A tyrosine, with its broad aromatic ring and polar tip, sits on one helix of the Myb-like domain-containing protein from Entamoeba invadens IP1. Around it lies a helical surface of mixed hydrophobic and charged residues, the site for an 89-residue minibinder. All structures here are computer models, and their binding is predicted, not measured.

Target sequence: MWTTTEQLVLIESIQYCRPQSISEWKYVSDVLIKTLCFDGPVDASKFTERECLDQFKSLEKMYEEKIPPQYPTLAAINFLLRRKRIEELDEAIFQSKQNLMKLQQIV

Starting binder: MDELIEEILKALVKLERLLIRLQILIVPGDEEKIEEAEEEFEEVYDKMEEWFEEVEEESDENGDGDREFIEVIKEDAEELLERFKAKFQ

Folding the sequences together gives this model.
């Protein structure tokens, strides 16, 4: 399962590489793996060219009804993933505030 | 305060994205796009610093819990800045 951050790295890599053929998806995979390695060891089998292509197709399907008909697909997915990431951070903050309030109630 | 914290989170995500973009651009060495992303990173970070100061001023009067939480976010932003400087300065 891919995290939202991994999906953002995928979309940025696709926007940069602009693959025109299946073989160019190998470059998308290479760029993505090198980028993720800055954060620690990466399971290369999770991010093969096939996995990257399948994940992109999944994202297209997931968001197809939210993308305006004439709007560039990659830019739309990038925007929607950023909103999802913000929502994730918002939820984490809310949970931290609730946990802190519970700790302050313990005398 | 919730609105200001939300703006800080949006900026943090934007810093993450800009750092990702820089790491990708370094592979081919696209100097013009690297410079553009570096400038945007610095602009976003400067704005975050202004917002941190505003939140800290409000927190000094109202809540120790918010201060701890803001310090965690601030540490995250500072780590991104250090990674930016180490790679691109």
């Amino acid at each position: 399962m891919w995290t939202t951050t991994e999906q953002l790295v995928l979309i940025e890599s696709i926007q940069y590489c602009r693959p025109q053929s299946i073989s160019e998806w190998k470059y998308v995979s290479d760029v993505l793996i090198k980028t993720l390695c800055f954060d620690g060891p990466v399971d290369a089998s999770k991010f093969t060219e096939r996995e990257c292509l399948d994940q992109f197709k999944s994202l297209e399907k997931m968001y197809e009804e939210k993308i305006p008909p004439q709007y560039p697909t990659l830019a739309a997915i990038n925007f929607l993933l950023r909103r999802k990431r913000i929502e994730e951070l918002d939820e984490a903050i809310f949970q931290s505030k609730q946990n802190l309030m519970k700790l302050q109630q313990i005398v | 305060m919730d609105e200001l914290i939300e703006e800080i989170l949006k900026a943090l995500v934007k810093l993450e994205r800009l750092l990702i973009r820089l790491q990708i651009l370094i592979v081919p060495g696209d100097e013009e796009k690297i410079e553009e992303a570096e400038e945007e990173f610095e602009e976003v970070y400067d704005k975050m610093e202004e917002w941190f100061e505003e939140v800290e001023e409000e927190s000094d009067e109202n809540g120790d819990g918010d201060r701890e939480f803001i310090e965690v976010i601030k540490e995250d932003a500072e780590e991104l800045l250090e990674r930016f400087k180490a790679k691109f300065q």

Each variant alters the current lead, the best design so far, and is compared with it.

## Variant 1

Do L9F, E16D, I24E and L25M, all in binder helix 1, damage predicted binding? They do, severely.

In the lead, L9 lies against target D90 and I93, E16 forms a salt bridge with target R85, and L25 touches target Y16. I24 nestles among target E12, Y16, V31 and T35. The variant has no reliable pose. Placing a negative charge in that partly hydrophobic patch, beside E12, is a plausible cause, though no change is tested alone.

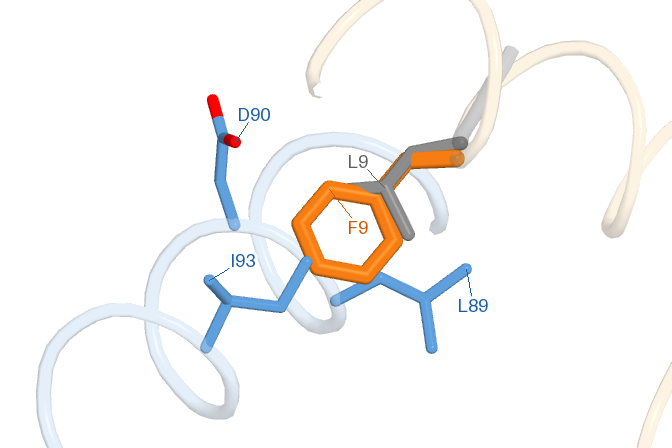
L9F overlaid on the earlier pose near target L89, D90 and I93, with the old side chain gray, the new one orange and target residues blue. Each close-up shows one of several predicted models, with close polar atoms joined by dashes; some don't hold up in repeat predictions, and the text doesn't count them.

## Variant 2

Do D2E, R21H and I24L reduce predicted binding? Yes, sharply, and no dependable pose emerges.

Binder D2 has no steady contact, but R21 pairs with target E12. Histidine is shorter and usually uncharged, so it probably cannot replace that salt bridge. Leucine branches differently from isoleucine and may also fit position 24 poorly.

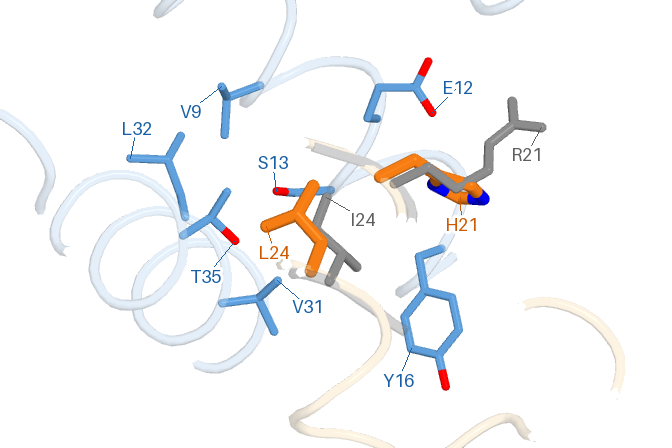
I24L and R21H overlaid on the earlier pose near target E12, Y16, V31 and T35.

## Variant 3

Is I20W a predicted gain, loss or neutral change? A loss.

I20, in binder helix 1, rests on target V9 and E12. With tryptophan, the model cannot place the binder confidently, suggesting that the double ring is too large here.

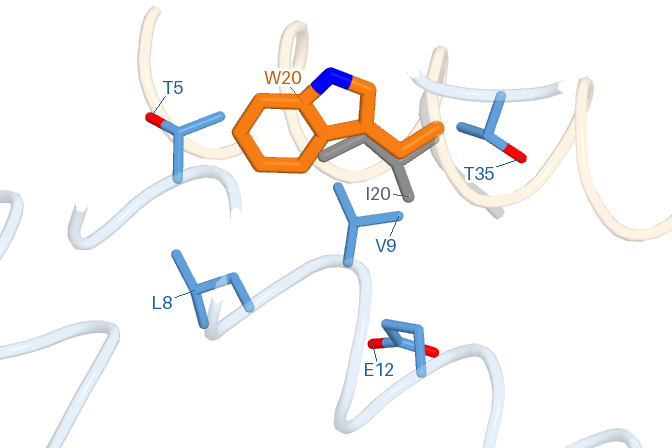
I20W with target T5, L8, V9, E12 and T35.

## Variant 4

True or false: I20Y would favor binding in the model? False; it would disfavor it.

Tyrosine is smaller than tryptophan, yet the pose is again uncertain. The space against target V9 and E12 appears to suit a compact aliphatic side chain better than either aromatic.

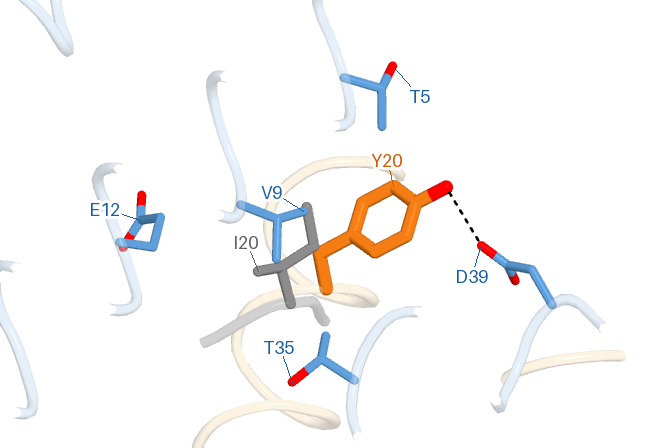
I20Y with target T5, V9, E12, T35 and D39.

## Variant 5

Do V13S, Q23F and P28R damage modelled binding? They do, badly, leaving no trustworthy pose.

In the lead's helix 1, V13 contacts target R85 and I86, and Q23 contacts target F38. P28, in the following loop, touches target Y16. Serine gives up hydrophobic surface, phenylalanine adds bulk and losing proline may loosen the loop, but their effects cannot be separated.

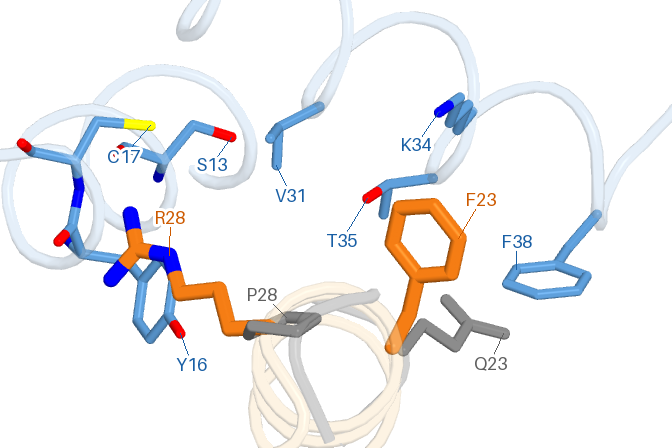
Q23F and P28R overlaid on the earlier pose near target Y16, K34, T35 and F38.

## Variant 6

Does E68I reduce predicted binding? No, binding holds, and the lead stays.

This position in binder helix 3 only grazes target L100, whether it carries glutamate or isoleucine. Hydrophobicity seems to offer little without closer contact.

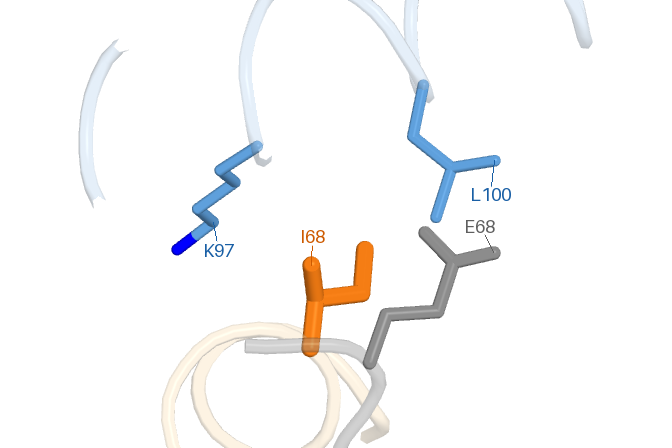
E68I near target K97 and L100, with the old binder overlaid on the new pose.

## Variant 7

Is D30M a gain, a loss or neutral for predicted binding? A gain, and it becomes the current lead.

D30, in the binder's loop after helix 1, barely reaches target Y16. Methionine settles against that tyrosine, probably because its long, flexible, nonpolar chain suits an aromatic ring. Binder P28 loses its own Y16 contact, while I26 meets target F38 and D66 pairs with target K97.

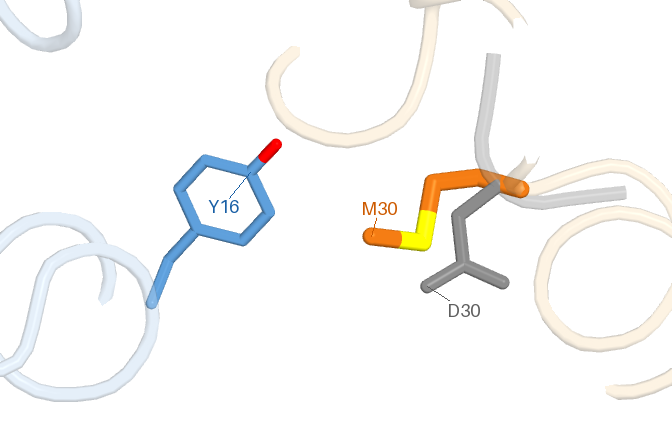
D30M beside target Y16.

## Variant 8

True or false: D46K would favor predicted binding? False; it would disfavor it.

Neither aspartate nor lysine at this position in binder helix 2 touches the target consistently. The contacts do not explain the loss.

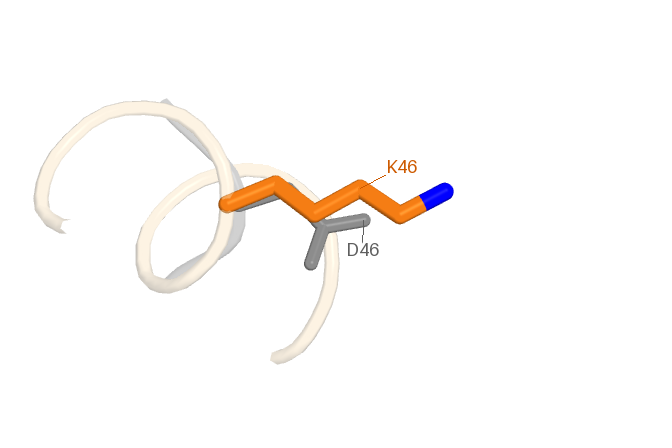
D46K, with no target residue close enough to be drawn.

## Variant 9

Do Q23R, I24V, E68Y and R83K damage predicted binding? They don't; binding improves, and all four carry forward.

Binder R23 keeps glutamine's contact with target F38 and adds a salt bridge to target D39, which K83 also pairs with, as R83 did. The smaller V24 retains target Y16, V31 and T35, though not E12 in this model. Y68 spreads across target S96, K97 and L100, where glutamate hardly reached.

Elsewhere, binder V27 gains target Y16, L9 loses target L89 and I93, and E6 no longer sits near the like-charged target D90. The new salt bridge and aromatic packing are plausible contributors, but neither is isolated.

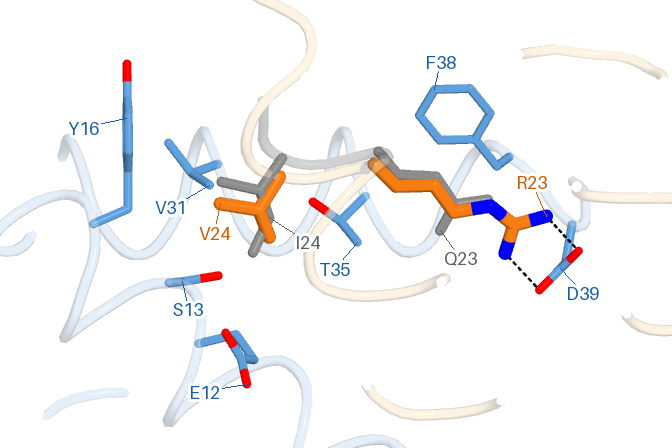
I24V and Q23R with target Y16, V31, T35, F38 and D39.

## Variant 10

Does V13W reduce modelled binding? Yes, greatly.

Binder V13 tucks against target R82, R85 and I86. Tryptophan yields no credible pose, probably because its bulk holds the helices apart where valine fits closely.

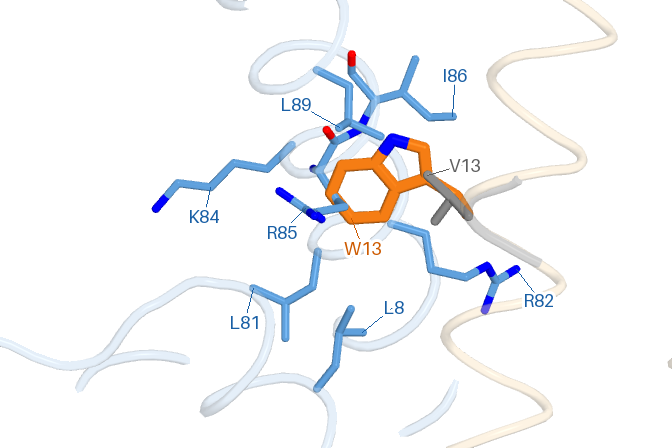
V13W overlaid on the earlier pose near target R82, R85, I86 and L89.

## Variant 11

Gain, loss or neutral: what is predicted for D76M? A gain, making this the current lead.

Aspartate at this position in binder helix 3 only brushes target L89. Methionine packs against it, and a nonpolar partner likely suits leucine better than a charge does. Binder L9 also regains L89 and Y68 reaches target I93, although I73 loses I93 and K87 loses target F38.

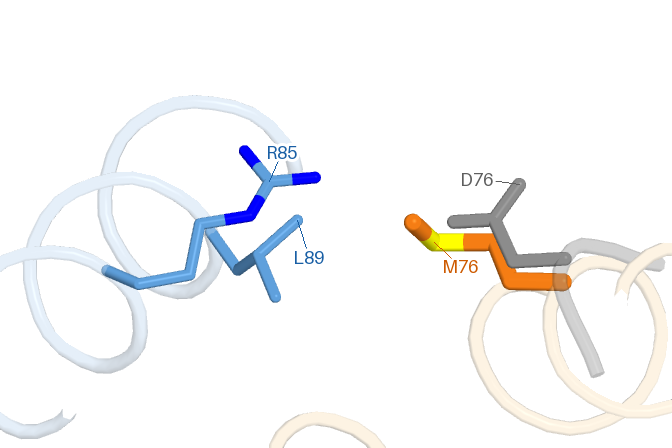
D76M with target R85 and L89.

## Variant 12

True or false: I5K would favor binding in the model? False; binding would be essentially unaffected, so the lead stays.

Neither side chain at this early position in binder helix 1 engages the target steadily. Binder I73 and K87 recover target I93 and F38, respectively, while L9 loses target L89, with little net effect.

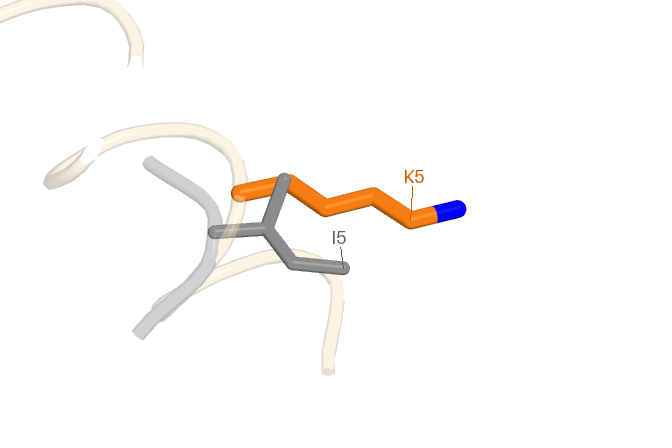
I5K, with no target residue close enough to be drawn.

## Variant 13

Do K14A, K33E and V72E damage predicted binding? They do, heavily.

Binder positions 14 and 33 have no steady contacts before or after. V72, in helix 3, packs against target I93, whereas glutamate merely skims target S96. Binder L9, L25 and Y68 also lose target I86, Y16 and I93, respectively, despite new contacts from F69, I73 and K87. Replacing a hydrophobic partner of I93 with a charge is the likeliest cause, though it is not tested alone.

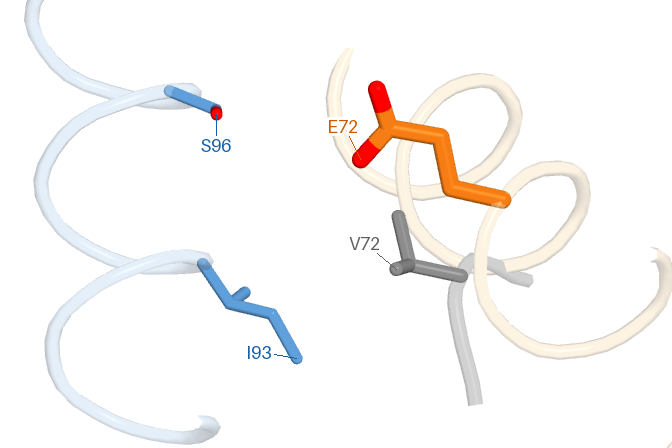
V72E with target I93 and S96.

## Variant 14

Does V27Y reduce predicted binding? No, binding holds, and the lead is unchanged.

Valine in this binder loop already touches target Y16. Tyrosine keeps that contact and adds target K34, so the position appears to tolerate a ring without benefiting from it.

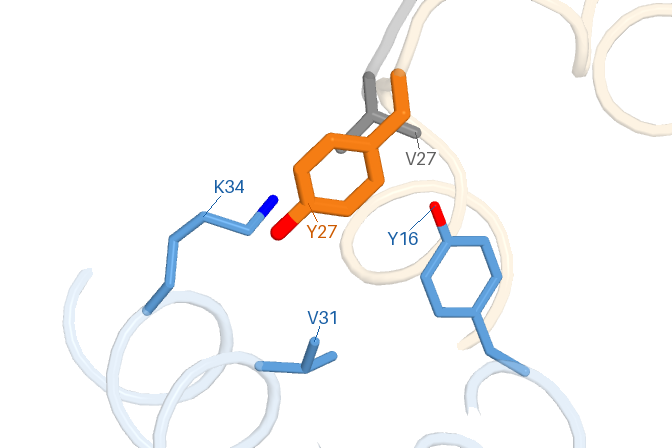
V27Y with target Y16, V31 and K34.

## Variant 15

Do I26L, G65D and K87D add up to a predicted gain, loss or neutral result? A gain, and all three enter the current lead.

In the binder's loop, L26 contacts target F38 as isoleucine did. In helix 3, D65 forms a salt bridge with target K97, which glycine scarcely touched, and D87 meets F38, where lysine had no steady contact. Binder I73 also regains target I93. The new charge pair may help, but the credit cannot be divided.

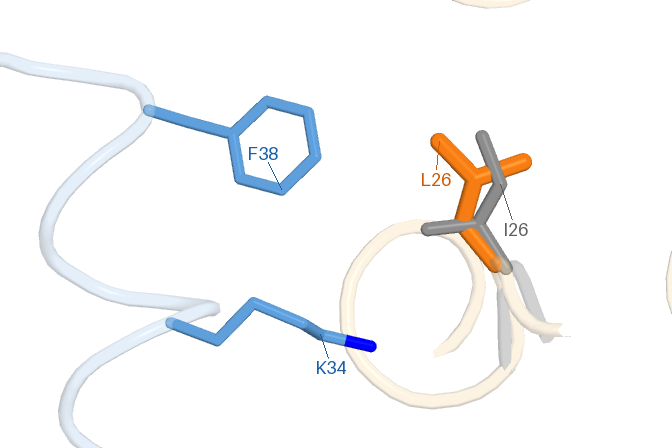
I26L with target K34 and F38.

## Variant 16

True or false: E16W, V24T, F69L and I73Y would favor predicted binding? False; they would strongly disfavor it, and no convincing pose remains.

Tryptophan cannot preserve binder E16's salt bridge with target R85. Threonine brings a hydroxyl to where V24 sits among target E12, Y16, V31 and T35, with a backbone hydrogen bond to target K34. In helix 3, leucine shrinks F69, which covers target D90, I93 and F94, while tyrosine enlarges I73 against I93. Any of these could contribute.

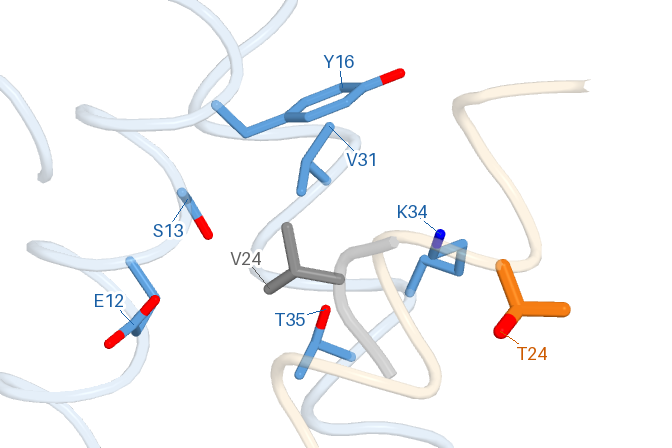
V24T overlaid on the earlier pose near target E12, Y16, V31, K34 and T35.

## What the target wants

The best design is variant 15, which combines Q23R, I24V, I26L, D30M, G65D, E68Y, D76M, R83K and K87D. It is predicted to bind far better than the start, with a confidently modelled interface.

Final binder: MDELIEEILKALVKLERLLIRLRVLLVPGMEEKIEEAEEEFEEVYDKMEEWFEEVEEESDENGDDDRYFIEVIKEMAEELLEKFKADFQ

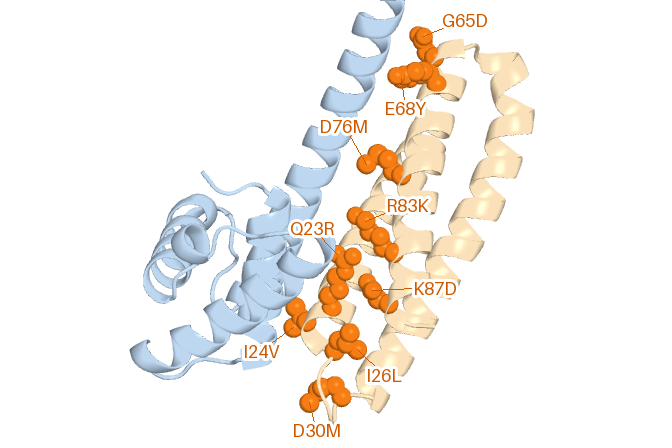
The final complex, with the target pale blue, the binder pale orange and side chains that differ from the start as orange spheres.

The predictions favor compact hydrophobic side chains along binder helix 1: V13 against target R82, R85 and I86, I20 against target V9 and E12, and V24 among target Y16, V31 and T35. They also favor methionine at binder positions 30 and 76, beside target Y16 and L89, the gains that single changes establish.

The best model covers the patch around target I93 with binder Y68, F69, V72 and I73, and flanks target F38 with binder R23 and L26. Its salt bridges join binder E16 to target R85, binder R21 to target E12, binder R23 and K83 to target D39, and binder D65 to target K97.

The predictions argue against tryptophan at binder position 13, tryptophan or tyrosine at 20, and lysine at 46, though that last effect is unexplained. With less certainty, since the changes come in groups, they discourage polar side chains at 13, 24 and 72, and breaking the salt bridges at 16 and 21.